Designing a minibinder against an FkbM family methyltransferase

The target is a bacterial methyltransferase of the FkbM family.

Target sequence: MALPSHVLSSRAELEEVSRKKAAGVYYGDHRLLCRLLGDFLAFVDTRDLMLGPRLVLDGFWESWVTLAVARQLRPGRWCVDVGANYGYYTLLMAAACGPEGRVVACEPNPVLAETYLPQNLALNGFQDRVEICPKAVGNLHDCTVDFVLHDGDFATSSLERWSYSHASSKVQVPAITLDRLCADWPRLDLVKIDAEGAEALVWEGMQRTLRRFPHAAVVLELHLQRDPPQTVGFLHEIERAGYPLRVITYEGEVVSADAATILARPQEHWILWLVR

Starting binder: MRRRSRSERLEEAARTMQLLREYRRDAKRLEARLAEEWKEREKEFLEELKEDDGDGRSEEELLRELYEFDMEMYEEEKEALRELRREYRRRME

Folding the sequences together gives this model.
């Protein structure tokens, strides 16, 4: 299944077509089958009030990021989706990369990694081109880490940043670095990182990978609100490593930015596009 | 003990989608109301900072207090939205 043309066209057209084709069928056990980007089928949990309204009612997530990522994908490419969640970007990657490409979807939340993600891959026929990595990507491997689960708030399931303890629980999940994951790969073309505040740890664990694949694009969501002082240091570390700061605009364009501009607007949804 | 028909599945989906629309509307209204309350609280906070400047605070001290004020407002918004989500999740069960 190739990418539909509206996903490559403009943010406005992507949103319009996706909304027009959005639909839902209830399958019991909190599972709502919906249509994403007018083309993909996906189960979404009816209790998910973070991603659910957008995915179910509108049929897309982060339309400007979707557009920018889709435009960079080609048949035969190899991609990693860190923080795959329901598989929204994984489906996009799998469709665009085709049967000769490879996608690894990393998701430590067992509910997502063991049920929703494999179901959503199978619904679209992508089981054989996507590998699910049910591990927390960071700077550690061959161990476990604590992972906080928030009932119904799947987008915020991550390392503990706040406490509403009667609505959350902890599990231990295996950890891995991207250096370990990609150790014997012949290519890597794009990594999308949304680790809910652990992005600097993911970056720390991929330095050999970045040296091996200097043309790989790293698409990285900043969570400035979760740890502002650490994020300042992280942006400077990226620049010192030789990566010009670039961001995705709301039109889906990749443009230059500087750390001062990003840090001056911590409430913005900053998505970095990093390539040497 | 009747299995759901295709018609019943479509009706349940429609009910769920309507609840999601209502949540999105109510969340937007809550955010707007909190933003208005924050503007008034911020005005009062800034006036208190100016009146309490008997010996002159450093720029760093002022920035620290503004940051702490902003974080308190942010956490209050997050908690209010969590409560709204809890209410809607109960209605979906």
């Amino acid at each position: 299944m190739a990418l539909p043309s509206h996903v490559l066209s403009s943010r406005a057209e992507l949103e319009e077509v996706s909304r027009k084709k959005a639909a839902g069928v209830y399958y019991g056990d909190h599972r709502l089958l919906c249509r994403l980007l007018g083309d993909f089928l996906a189960f979404v949990d009816t209790r998910d009030l973070m991603l659910g309204p957008r995915l179910v009612l509108d049929g897309f997530w982060e339309s400007w990021v979707t557009l920018a990522v889709a435009r960079q994908l080609r048949p035969g490419r190899w991609c990693v989706d860190v923080g795959a969640n329901y598989g929204y970007y994984t489906l996009l990657m799998a469709a665009a990369c085709g049967p000769e490409g490879r996608v690894v979807a990393c998701e430590p939340n067992p509910v997502l990694a063991e049920t929703y993600l494999p179901q959503n891959l199978a619904l679209n026929g992508f089981q054989d081109r996507v590998e699910i990595c049910p591990k927390a990507v960071g700077n550690l491997h061959d161990c476990t880490v604590d992972f906080v689960l928030h009932d119904g708030d799947f987008a915020t399931s991550s390392l503990e940043r706040w406490s509403y303890s009667h609505a959350s629980s902890k599990v231990q999940v295996p950890a891995i670095t991207l250096d370990r994951l990609c150790a014997d790969w012949p290519r890597l073309d794009l990594v999308k990182i949304d680790a809910e505040g652990a992005e600097a740890l993911v970056w720390e664990g991929m330095q050999r990978t970045l040296r091996r694949f200097p043309h790989a694009a790293v698409v990285l969501e900043l969570h400035l609100q979760r740890d502002p002082p650490q994020t300042v240091g992280f942006l400077h570390e990226i620049e010192r490593a030789g990566y010009p700061l670039r961001v995705i605009t709301y039109e889906g364009e990749v443009v230059s930015a500087d750390a001062a501009t990003i840090l001056a607007r911590p409430q913005e949804h900053w998505i970095l596009w990093l390539v040497r | 003990m009747r299995r759901r028909s295709r018609s019943e599945r479509l009706e349940e989906a429609a009910r769920t989608m309507q609840l999601l629309r209502e949540y999105r509307r109510d969340a937007k209204r809550l955010e707007a109301r909190l933003a208005e309350e924050w503007k008034e609280r911020e005005k009062e906070f800034l006036e208190e900072l100016k009146e309490d400047d008997g010996d002159g605070r450093s720029e760093e001290e002022l920035l620290r207090e503004l940051y702490e004020f902003d974080m308190e407002m942010y956490e209050e918004e997050k908690e209010a939205l969590r409560e709204l989500r809890r209410e809607y999740r109960r209605r979906m069960e």

Every structure and binding outcome described here is a computed prediction, and none comes from an experiment.

Trial 1. What happens when K78E, R85H and R86Y are made together in the binder's second helix? Result: the variant is predicted to bind more weakly than the starting design, which stays the best design so far. Before the swaps, binder Arg85 lies against the target's Leu49, Met50 and Asp153 and forms a salt bridge with that aspartate, while Lys78 and Arg86 have no lasting partners. Afterward, the binder cannot be placed reliably. Histidine is shorter than arginine and mostly uncharged, so R85H is a plausible cause, but the three swaps cannot be separated.

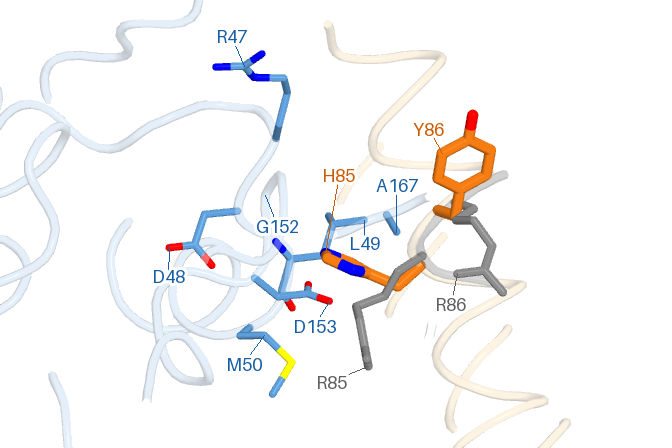
R85H and R86Y, laid onto the earlier design's pose near target Leu49, Met50 and Asp153, with old side chains in gray, new ones in orange and target residues in blue. Throughout, dashed lines are the polar contacts of just the one model drawn; only those that persist from model to model count as bonds in the text.

Trial 2. What does R4P do in the binder's opening loop? Result: predicted binding is essentially unchanged, and the swap is not kept. Arg4 rests on target Tyr26, whereas proline meets the neighboring Tyr27 and Gly28. Binder Arg9 also loses its backbone hydrogen bond to Tyr26. The loop seems able to trade one modest contact for another.

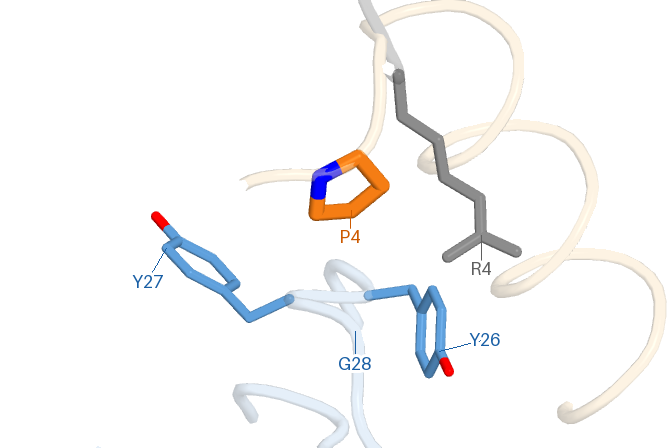
R4P beside target Tyr26, Tyr27 and Gly28.

Trial 3. How does the binder fare with L20P and R29K in its first helix and L63A in its second? Result: it is predicted to bind far more weakly, and the starting design stands. Binder Leu20 sits on a hydrophobic patch formed by target Pro53, Val56 and Leu57, while Arg29 and Leu63 have no consistent contacts. The variant has no dependable pose. Proline lacks the backbone NH that a helix needs for hydrogen bonding, making L20P the likeliest culprit, though it is not tested alone.

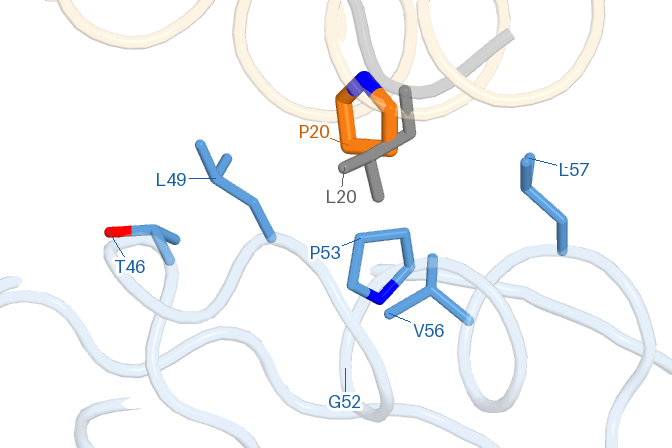
L20P with target Thr46, Leu49, Pro53, Val56 and Leu57.

Trial 4. What follows from D70Y, in the binder's second helix? Result: the variant is predicted to bind more tightly and becomes the best design so far. Asp70 has no regular partner, but tyrosine reaches Pro266 in a target loop. Aromatic rings stack well against proline, which may explain the gain. The binder's other end adjusts too: Arg4 and Arg9 let go of target Tyr26, Glu12 and Ala13 make new contacts with it, and Met17 meets target Leu32.

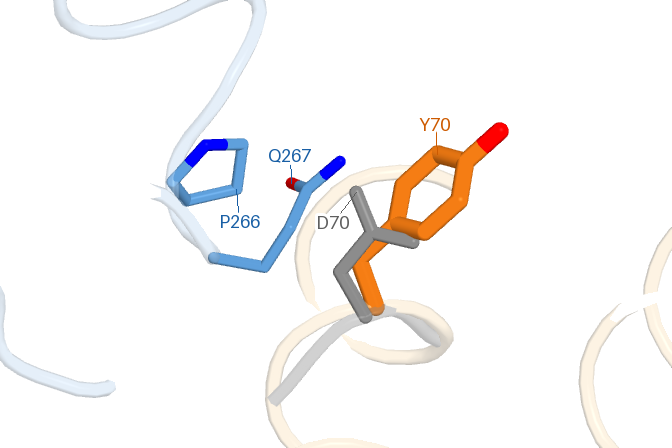
D70Y near target Pro266 and Gln267, with the old binder laid onto the new pose.

Trial 5. With Tyr70 in place, what is the effect of Y23M in the first helix? Result: much weaker binding is predicted, so Tyr23 stays. The tyrosine spans target Leu49 and Pro53, and methionine keeps only Pro53. Binder Arg85 and Arg89 also lose their salt bridges to target Asp153, although Leu20 and Met92 pick up hydrophobic contacts. A broad, rigid ring may brace this region in a way a flexible chain cannot.

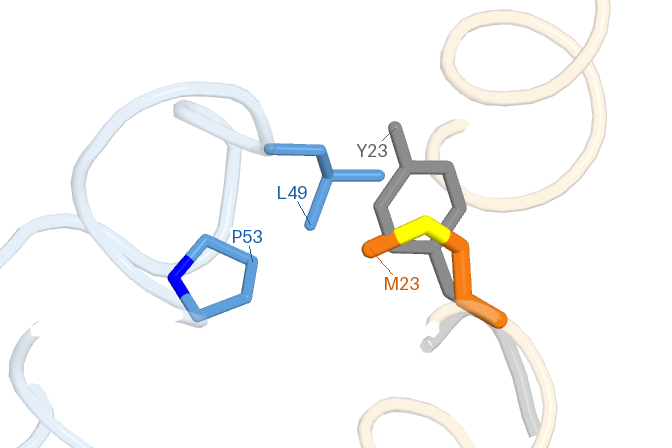
Y23M next to target Leu49 and Pro53.

Trial 6. How does R82N, in the second helix, compare with the best design so far? Result: the two are predicted to bind about equally, and Arg82 is retained. Arginine leans on target Tyr164, while the shorter asparagine finds no steady partner. Elsewhere, binder Tyr23 gains a hydrogen bond to the backbone of target Leu49, and Arg85 loses its salt bridge to Asp153. Either the lost contacts matter little here or the gain offsets them.

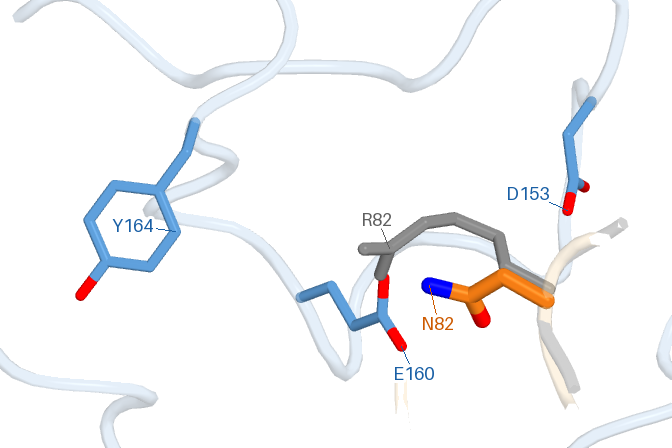
R82N with target Asp153, Glu160 and Tyr164.

Trial 7. What comes of R85Q, one helical turn further along? Result: this binder is predicted to bind more weakly and is set aside. Glutamine still touches target Leu49 but gives up Met50 and Asp153, including the salt bridge. Since that bridge disappears in trial 6 at no overall cost, charge is probably only part of the explanation. Arginine's long chain, lying across the nonpolar residues, may matter as well.

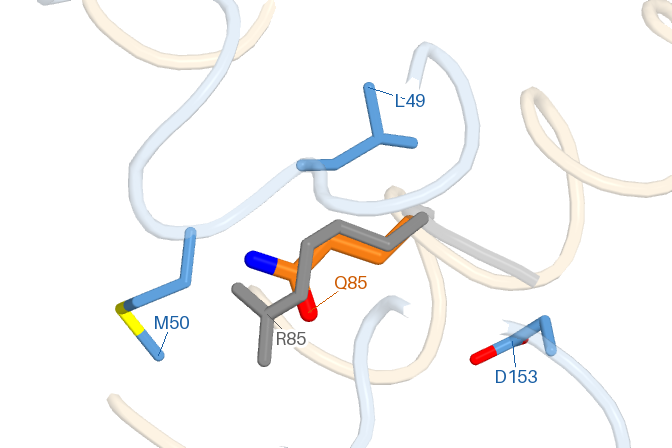
R85Q facing target Leu49, Met50 and Asp153.

Trial 8. What does Y67A do in the second helix? Result: the variant is predicted to bind far more weakly, and Tyr67 is kept. In the best design so far, this tyrosine nestles against target Arg226, Pro228 and Pro266 and hydrogen bonds to the backbone of Gln225. With only a methyl group left, the binder has no trustworthy placement. Alanine suits helices well, so the likely cause is the loss of an anchoring side chain.

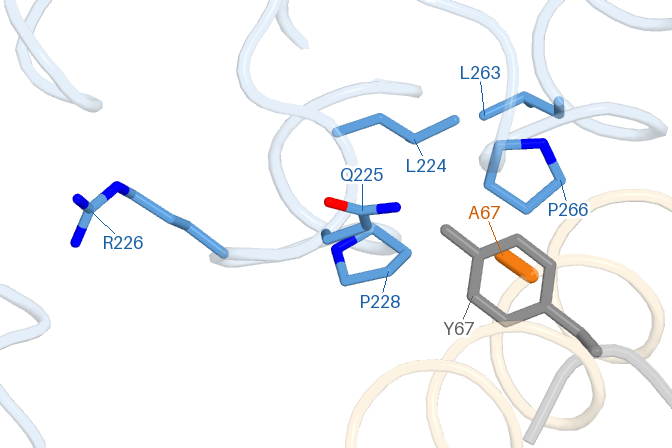
Y67A among target Gln225, Arg226, Pro228 and Pro266.

Trial 9. Back in the first helix, how does R21L fare? Result: the prediction hardly moves, and the swap is not adopted. Both side chains lie against target Leu57. Binder Leu20 gains a contact with target Pro53, while Tyr67 loses one with Arg226. The nonpolar stem of arginine apparently serves here as well as leucine does.

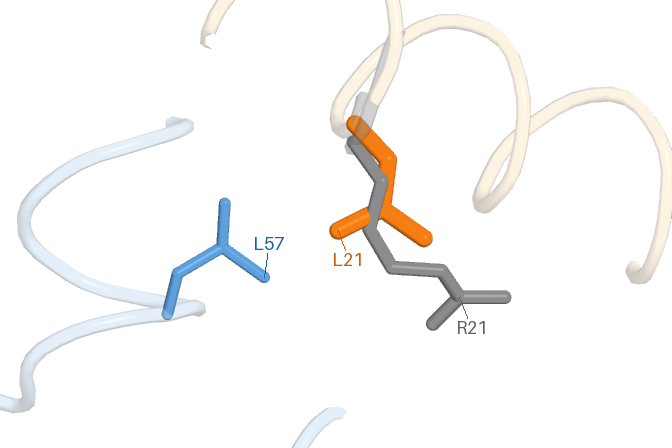
R21L beside target Leu57.

Trial 10. What about R89N, near the end of the second helix? Result: predicted binding stays about level, leaving the best design so far unchanged. Arg89 touches target Arg47 and Gly152, hydrogen bonds to the backbone of Asp151 and pairs with Asp153. Asparagine replaces all this with a hydrogen bond to the backbone of Arg47. A like-charge approach between binder Arg24 and target Arg19 also disappears, which may compensate. The salt bridge from position 89 looks dispensable.

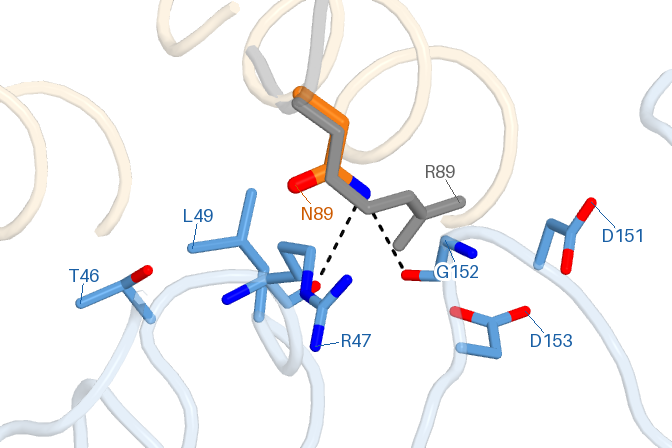
R89N with target Arg47, Asp151, Gly152 and Asp153.

Trial 11. How does the binder respond to R85T? Result: it is predicted to bind much more weakly, so Arg85 remains. Where arginine covers target Leu49, Met50 and Asp153, the threonine variant yields no reliable pose. Threonine is short, neutral and branched close to the backbone, which suits helices poorly. Together with the milder setback from glutamine, this suggests that the position needs reach, probably helped by positive charge.

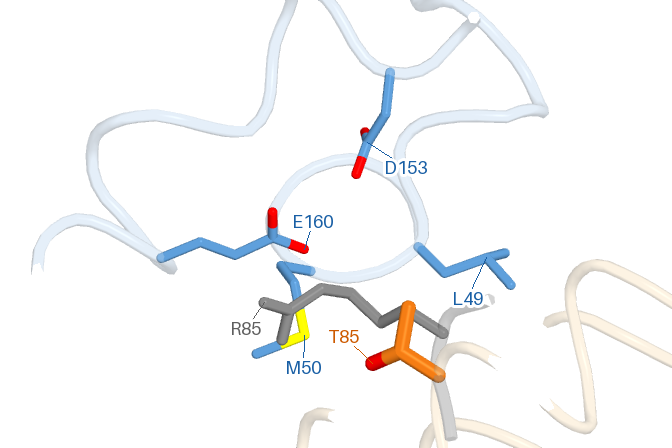
R85T near target Leu49, Met50 and Asp153.

Trial 12. What happens with L20F, in the first helix? Result: the design is predicted to bind more tightly, and Phe20 joins Tyr70 in the best design so far. Just before this swap, Leu20 touches target Leu32 and Val56. Phenylalanine keeps Val56 and spreads across Thr46, Leu49, Gly52, Pro53 and Leu57, probably filling this largely nonpolar surface more completely. Nearby, binder Met17 moves from target Leu32 to Leu57, Ala13 moves from Tyr26 to Val25, and Arg4 returns to Tyr26.

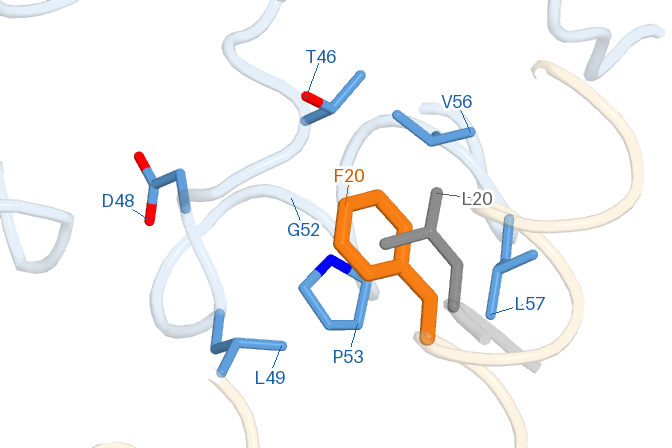
L20F with target Thr46, Leu49, Gly52, Pro53, Val56 and Leu57.

Trial 13. What do R4L in the opening loop and E83Q and M92L in the second helix do together? Result: the variant is predicted to bind more tightly, and all three swaps are carried forward. Leu4 keeps the contact with target Tyr26, position 83 has no steady partner either way, and Leu92 holds target Arg47 but lets go of Leu49. Elsewhere, binder Arg9 regains Tyr26, and Leu63 and Leu66 settle on target Pro228 and Pro266, while Tyr67 loses hydrogen bonds to Gln225 and Thr231. The added packing may help, but contacts at the swapped positions do not explain the gain, and no single swap can be credited.

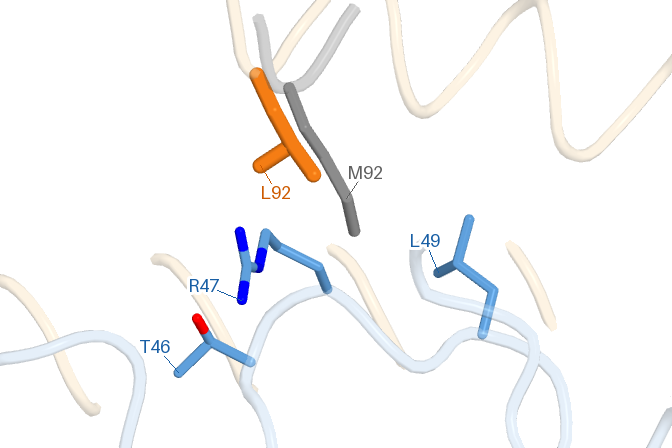
M92L near target Thr46, Arg47 and Leu49.

Trial 14. What is the effect of R24Y, in the first helix? Result: the variant is predicted to bind more weakly, and Arg24 is kept. Arginine lies on target Leu57 and forms a salt bridge with Asp58. Tyrosine touches Pro53, Arg54, Leu57 and Asp58 and hydrogen bonds to both charged residues, but it cannot supply the charge pair. Binder Leu63 and Leu66 also slip off target Pro228 and Pro266. These losses may outweigh the broader local contact.

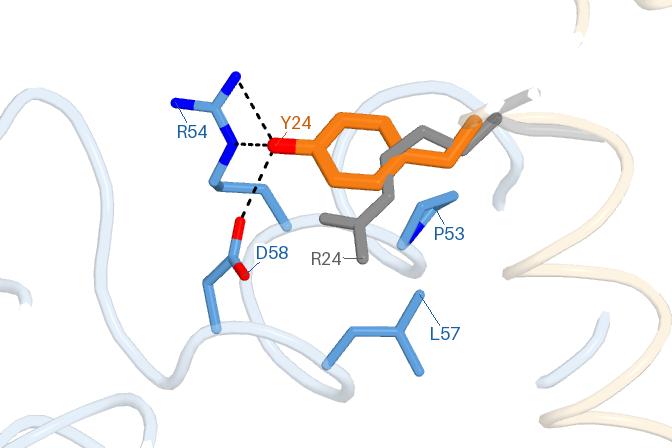
R24Y with target Pro53, Arg54, Leu57 and Asp58.

The best design overall comes from trial 13 and carries R4L, L20F, D70Y, E83Q and M92L. It is predicted to bind far more tightly than the starting binder, and its interface is modelled with confidence.

Final binder: MRRLSRSERLEEAARTMQLFREYRRDAKRLEARLAEEWKEREKEFLEELKEDDGDGRSEEELLRELYEFYMEMYEEEKEALRQLRREYRRRLE

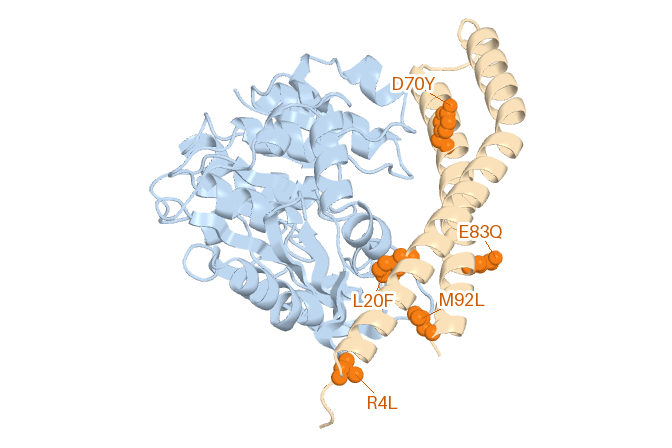
The whole final complex, with the target in pale blue, the binder in pale orange and side chains that differ from the start as orange spheres.

For this target, the predictions favor aromatic side chains in two regions. In the binder's first helix, Phe20 covers the target surface around Leu49, Pro53, Val56 and Leu57, with Tyr23 alongside on Leu49. In the second helix, Tyr67 sits among target Leu224, Pro228, Leu263 and Pro266, and Tyr70 meets Pro266 and Gln267, with binder Leu63 and Leu66 packing nearby.

They also favor long, positive side chains at binder position 24, paired with target Asp58, and at position 85, lying over target Leu49 and Met50 to reach Asp153. Binder positions 4, 21, 82 and 89 appear more forgiving. The changes to avoid are shrinking Tyr67, replacing the ring of Tyr23 with a flexible chain, shortening or neutralizing Arg85, trading the charge of Arg24 for bulk and, probably, putting proline inside an interface helix.